# Side-chain swaps in a minibinder against TspO

The target was TspO from Bacillales.

Target sequence: MEIFKVNGTLNKKRLALGVLIPVVGGALVGYYSNKDTKAQYKKLKKPTFTPPPRVFPIAWTSLYSMMGLAQYRAYEKVDTSQIEATVITPYSIQLGLNFLWSFLFFKWNFRGVALLEIGMMMAAIGWSATQFYKLDRLAGTLMLPYLGWVGFASTLNYSIWKLNR

Starting binder sequence: KEERYAIIKDVKEIEKKVNYILYKLLNKAIKKLKEVKEKIKDDDGDDEEEKEEELEEAIEEIWVVFFLNFFNNFYFKLILIVLEADLLN

Every structure and binding outcome here comes from prediction, and nothing was measured.

## Along the binder's two helices

The first variant put Glu3Pro and Ala6Leu into helix 1 and Glu60Lys into helix 2, and predicted binding was far weaker than for the starting binder, which remained the baseline. Ala6 had rested against the target's Glu2, and Glu60 against its Pro52. The variant could not be placed reliably on the target. Proline may have disturbed the start of the helix, but the effects of the swaps could not be separated.

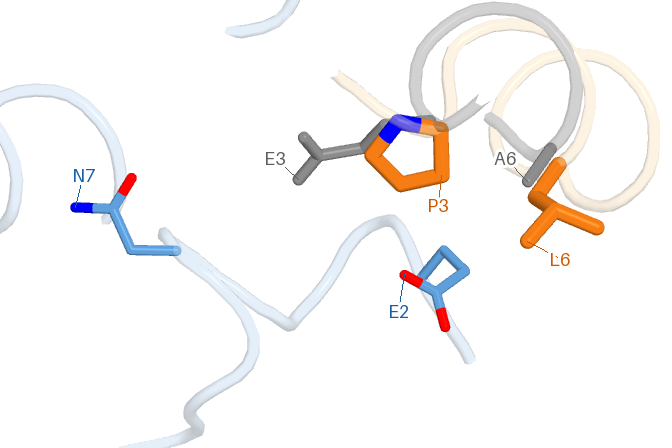
Ala6Leu and Glu3Pro near target Glu2 and Asn7, with old side chains in gray, new ones in orange and target residues in blue. Each close-up shows one of several predicted models, with close polar atoms joined by dashes; some don't hold up in repeat predictions, and the text doesn't count them.

With Tyr75Arg and Val82Phe, computed binding stayed about level, and neither swap was kept. Arg75 preserved the tyrosine's contact with target Pro145 and exchanged Leu63 for Met66, while position 82 moved from target Thr141 to Leu144. Arginine's long hydrocarbon stem may have stood in for the ring.

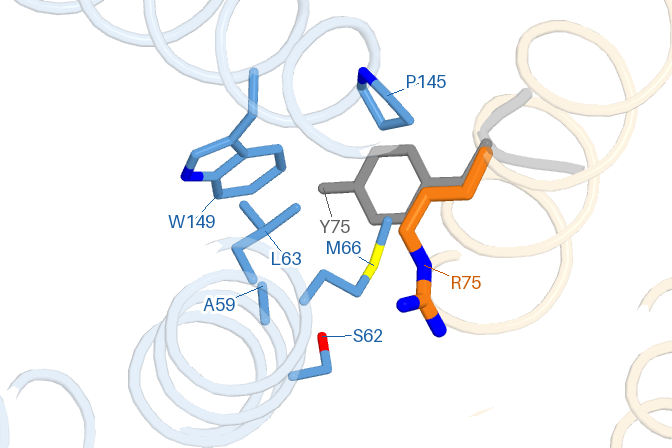
Tyr75Arg among target Leu63, Met66, Pro145 and Trp149.

Val64Ala, Leu68Asn and Ile79Thr together sent computed binding down sharply. In the baseline, Val64 lay against target Pro52, Arg54 and Val55, Leu68 against Ile58, and Ile79 against Thr141 and Pro145. The variant had no dependable bound structure. Each replacement was smaller or more polar, so the loss of nonpolar surface along helix 2 was a likely cause.

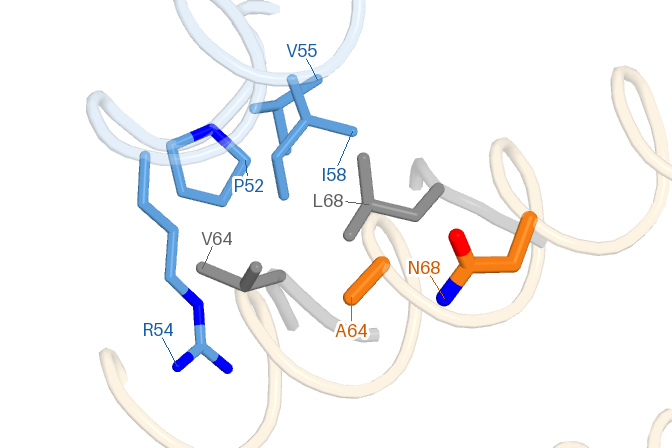
Val64Ala and Leu68Asn opposite target Pro52, Arg54, Val55 and Ile58.

## The target's proline-rich loop

The single swap Phe67Tyr made predicted binding stronger and gave a new baseline. Like the phenylalanine, Tyr67 nestled against target Pro51, Pro52 and Val55, but it also formed a hydrogen bond to the backbone of Phe49. Aromatic rings fit well against proline, and loops often leave backbone groups available for bonding. The added hydroxyl probably took advantage of this without disturbing the ring's fit.

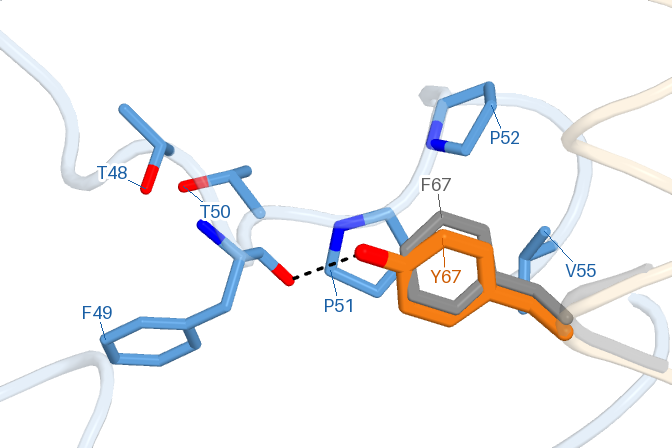
Phe67Tyr beside target Phe49, Pro51, Pro52 and Val55.

Pairing Glu13Lys with Tyr67Ala left predicted binding much weaker, so the baseline stood. Glu13, on helix 1, had only grazed target Met1, whereas Tyr67 had supplied both a ring and a hydrogen bond at the loop. No trustworthy complex emerged. Cutting the tyrosine back to a methyl group seemed the likelier cause, although the charge reversal could have contributed.

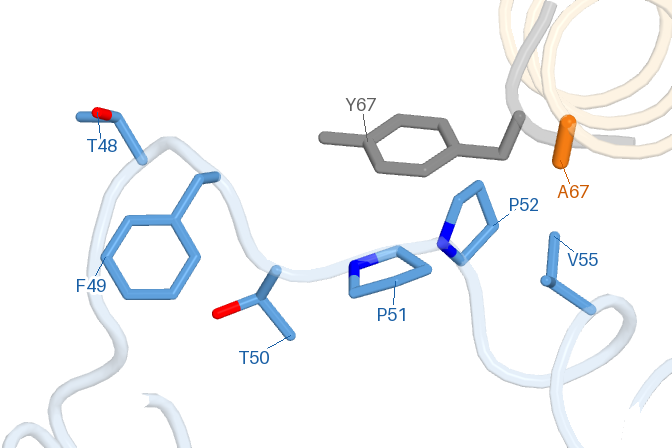
Tyr67Ala at the target's Phe49, Pro51 and Pro52.

For Val64Glu with Tyr67Val, computed binding fell steeply, and the binder's position was again uncertain. Glutamate put a charge where Val64 had met the nonpolar target residues Pro52 and Val55. Valine at 67, though hydrophobic, lacked tyrosine's reach and hydroxyl. Either change could have loosened this end of the interface.

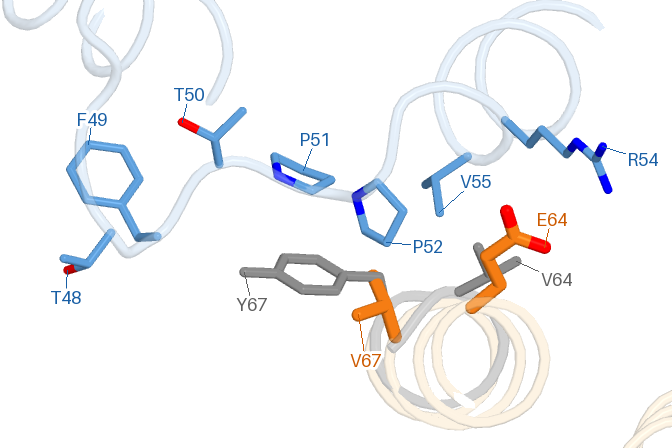
Tyr67Val and Val64Glu facing target Phe49, Pro51, Pro52 and Val55.

## The hydrophobic face of helix 2

Next came Arg4Tyr, Phe71Arg and Ile79Asn, with far weaker predicted binding and no reliable placement. Replacing Arg4 removed a positive charge near target Arg137, which in principle should relieve repulsion. However, Phe71 had lain against target Trp149 and Phe152, and Ile79 against Thr141 and Pro145. Charged and polar groups at these largely hydrophobic sites probably outweighed any relief.

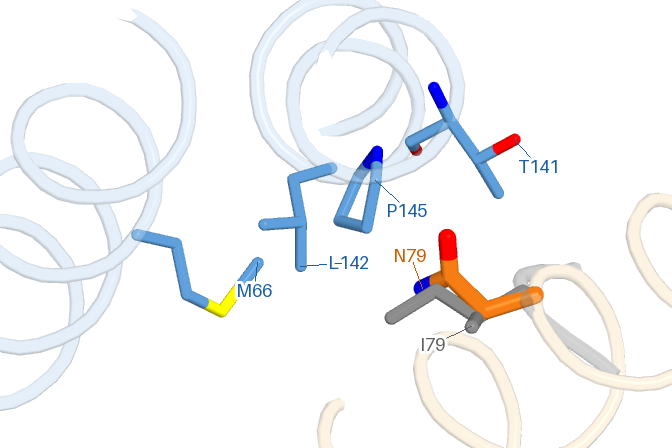
Ile79Asn near target Thr141 and Pro145, with the variant laid onto the earlier design's pose.

Computed binding for Leu68Val with Leu83Ile went down, and both leucines were retained. Val68 still reached target Ile58, but Ile83 only brushed Leu138 and Thr141, against which Leu83 had sat firmly. Isoleucine is the same size as leucine but branches closer to the backbone. The contacts therefore suggested that shape mattered at 83, though they did not rule out a cost at 68.

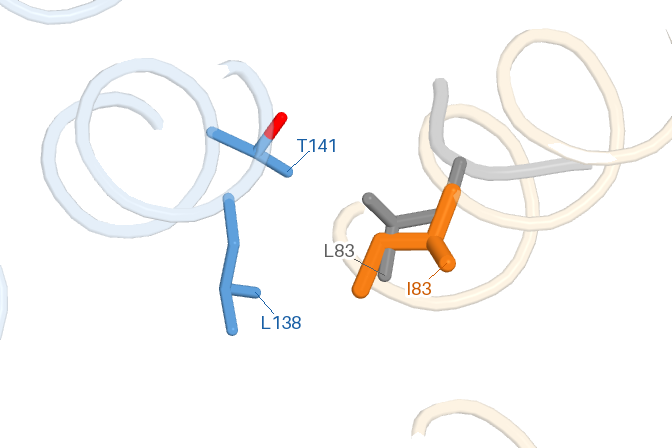
Leu83Ile next to target Leu138 and Thr141.

The variant carrying Val64Thr and Asn72Phe showed stronger predicted binding and became the baseline. Asn72 had made no lasting contact, whereas Phe72 settled against target Ile58 and Ser62. Thr64, similar in shape to valine, kept target Val55 but lost Pro52 in this model. The binder's Leu68 also gained Val55, and its Phe71 gained Pro51 and Val55. Extra hydrophobic coverage from Phe72 was a plausible explanation, but neither swap was tested alone.

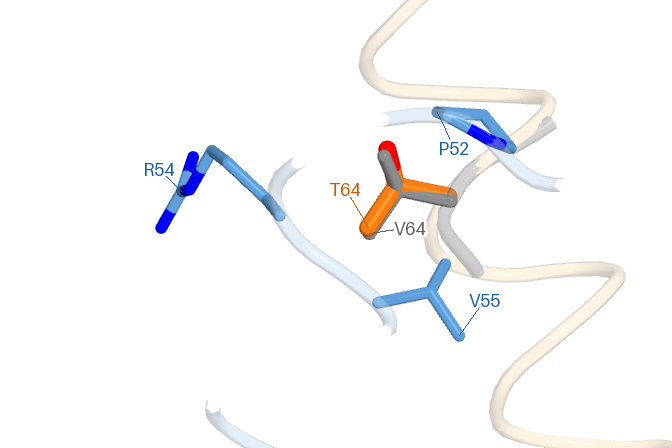
Val64Thr beside target Pro52, Arg54 and Val55.

When Leu78Tyr was combined with Leu83Asn, computed binding dropped a long way. Tyr78 maintained the leucine's contacts with target Leu144 and Pro145, but Asn83 lost Leu138 and scarcely reached Thr141. Farther along the helix, the binder's Phe71 shifted from Pro51, Val55 and Phe152 to Ala59 and Leu63. The polar amide at 83 was the more obvious mismatch, since it replaced a hydrocarbon facing a target leucine.

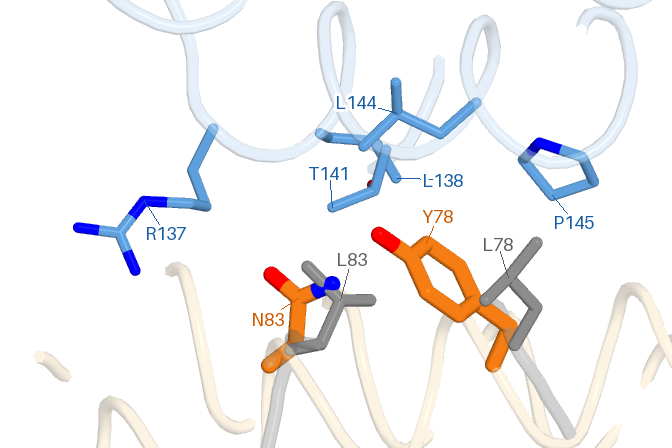
Leu78Tyr and Leu83Asn near target Leu138, Thr141, Leu144 and Pro145.

Leu83Ala on its own made predicted binding far weaker. Alanine held no steady contact with the target, leaving Leu138 and Thr141 without their partner. Elsewhere, the binder's Trp63 picked up Pro52 and its Phe71 lost Pro51. Because alanine suits helices well, missing contact was a better explanation than a damaged helix. This isolated swap also supported position 83 as a cause of the earlier losses with isoleucine and asparagine. Leu83 stayed.

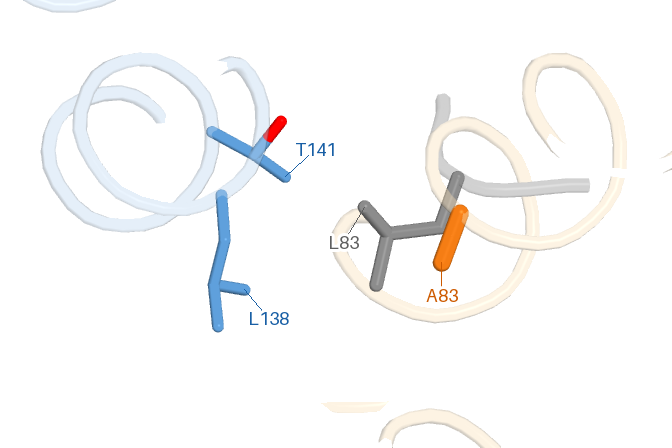
Leu83Ala opposite target Leu138 and Thr141.

## Helix 1 and the neighboring face of helix 2

Ile7Lys, Tyr67Val and Val82Ile were introduced together, and computed binding went down heavily. Ile7 had touched target Glu2 and Leu138, Tyr67 the proline-rich loop, and Val82 Thr141. The model gave no credible arrangement from which to read new contacts. Losing the ring and hydroxyl at 67 was again a suspect, as was bringing a charge close to Leu138.

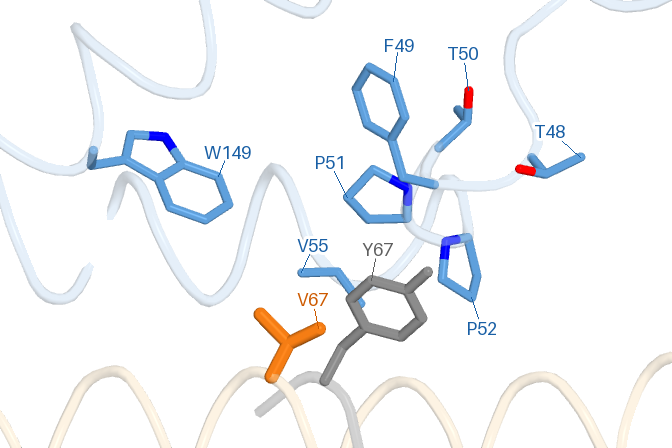
Tyr67Val near target Phe49, Pro51, Pro52 and Val55.

Lys1Ser, Ile7Tyr and Tyr75Met gave stronger predicted binding, and all three entered the baseline. Tyr7 retained target Glu2 and Leu138, added Ile3, and formed a hydrogen bond to Arg73. Met75 kept Met66 and Pro145 but gave up Leu63, which the binder's Phe71 now reached along with Ala59, leaving Pro51 and Val55. Position 1 had no steady contact before or after. A close approach between the like charges of binder Glu3 and target Glu2 also disappeared. Tyrosine's combination of nonpolar surface and a polar tip offered a reasonable explanation, but the credit belonged to the set.

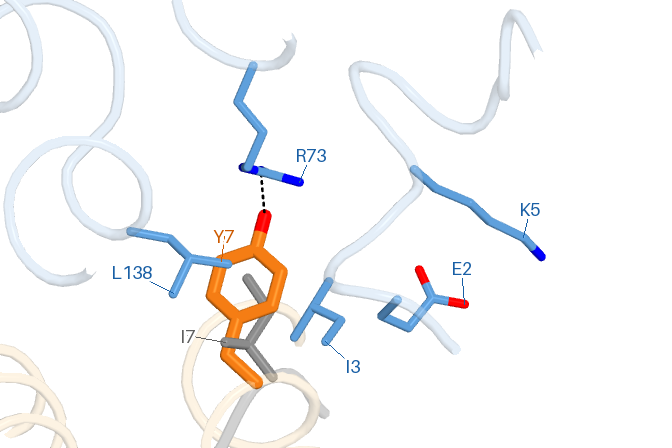
Ile7Tyr among target Glu2, Ile3, Arg73 and Leu138.

## The center and margins of the interface

After Tyr67Ile and Leu78Phe, predicted binding was weaker, and the variant was set aside. Ile67 still touched target Pro52 and Val55 but lost Pro51 and the hydrogen bond to Phe49. Phe78 kept Pro145 but lost Leu144. Both replacements were hydrophobic, which suggested that this property alone did not ensure a good fit.

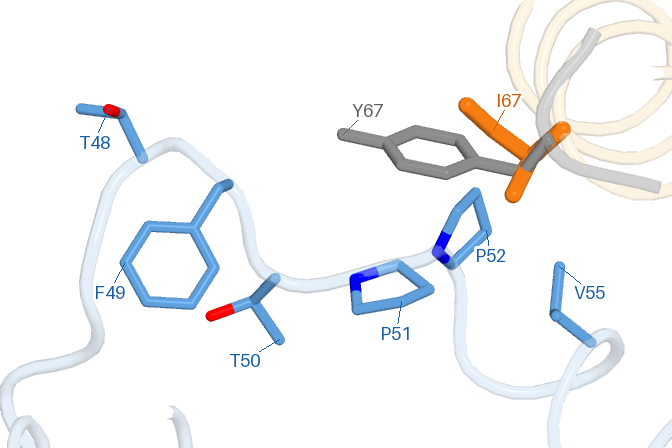
Tyr67Ile beside target Phe49, Pro51, Pro52 and Val55.

Ala6Gly with Leu78Ile left computed binding essentially unchanged, and the baseline was kept. Gly6 made only a faint contact with target Glu2, while Ile78 preserved both Leu144 and Pro145. The binder's Tyr7 also came to lie against Arg73. Isoleucine thus appeared to substitute for leucine more readily at 78 than at 83.

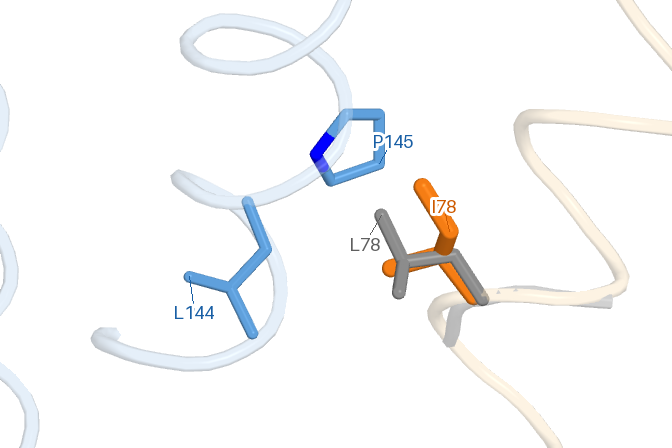
Leu78Ile next to target Leu144 and Pro145.

A variant with Ile14Val, Leu68Phe and Phe71Leu had much weaker predicted binding. Val14 still met target Met1, and Phe68 still met Val55 and Ile58. Leu71 retained Ala59 and Trp149 but no longer reached Leu63, while the binder's Asp10 and Trp63 gained contacts with Glu2 and Pro52, respectively. A smaller side chain at 71 or crowding at 68 may have hurt, but the contacts did not explain so large a loss.

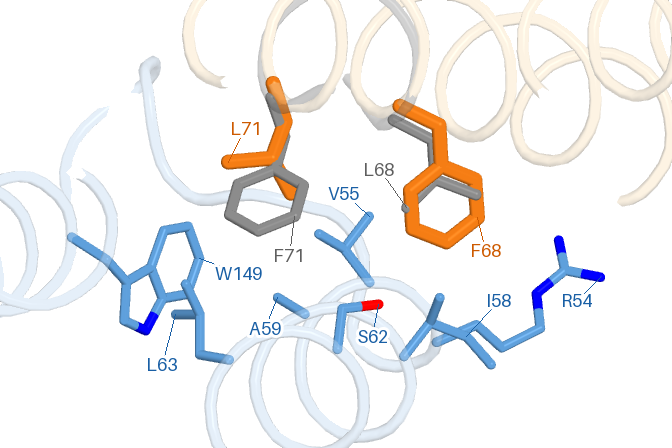
Phe71Leu and Leu68Phe facing target Val55, Ile58, Ala59, Leu63 and Trp149.

With Tyr5Arg, Glu61Asp and Trp63Met, computed binding hardly moved, and the swaps were not adopted. Position 5 had no steady target contact in either form, and position 63 only skimmed target Pro52. Asp61 made a salt bridge to target Arg54, which Glu61 had made in the starting binder but not in the baseline. Such pairs can add little when they must compete with water, which may explain the lack of gain.

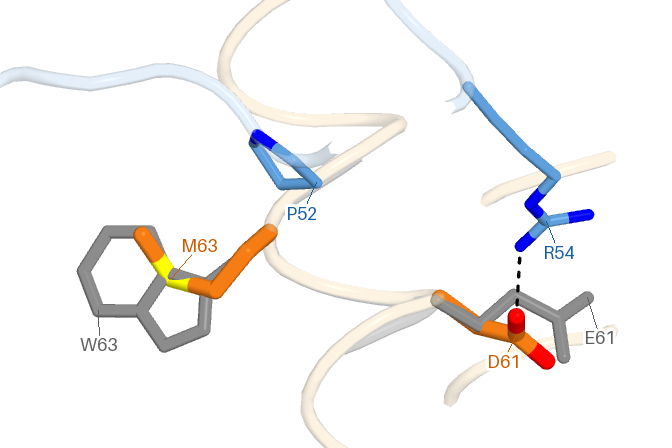
Glu61Asp and Trp63Met near target Pro52 and Arg54.

## What TspO wants from a binder

The best design carried Lys1Ser, Ile7Tyr, Val64Thr, Phe67Tyr, Asn72Phe and Tyr75Met. Its predicted binding was far stronger than that of the starting binder, and its interface was modelled with confidence.

Final binder sequence: SEERYAYIKDVKEIEKKVNYILYKLLNKAIKKLKEVKEKIKDDDGDDEEEKEEELEEAIEEIWTVFYLNFFFNFMFKLILIVLEADLLN

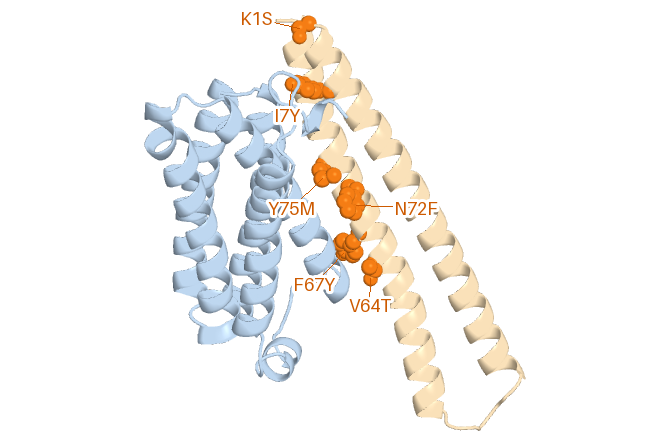
The whole final complex, with the target in pale blue, the binder in pale orange and side chains that differ from the start as orange spheres.

The predictions favored a mainly hydrophobic face on helix 2, with the clearest evidence at binder positions 67 and 83. Tyrosine at 67 covered the target's prolines and bonded to the backbone of Phe49. Leucine at 83 fitted against target Leu138 and Thr141.

The other preferences came from combined swaps and were less certain. They included binder Leu68 and Phe72 around target Ile58, Phe71 against Leu63 and Trp149, and Ile79 against Thr141 and Pro145. Valine or threonine served at 64, and leucine or isoleucine at 78, while 75 and 82 tolerated some variety. On helix 1, the favored design placed Tyr7 against target Ile3 and Leu138 with a hydrogen bond to Arg73, and Asp10 bonded to the target's N-terminal backbone.

The predictions argued against removing the ring at 67 and against making 83 shorter, polar or differently branched. More tentatively, they disfavored charges at 64 and 71 and polar side chains at 68 and 79. The variants with stronger predicted binding all preserved the hydrophobic face while adding a ring contact or a hydrogen bond.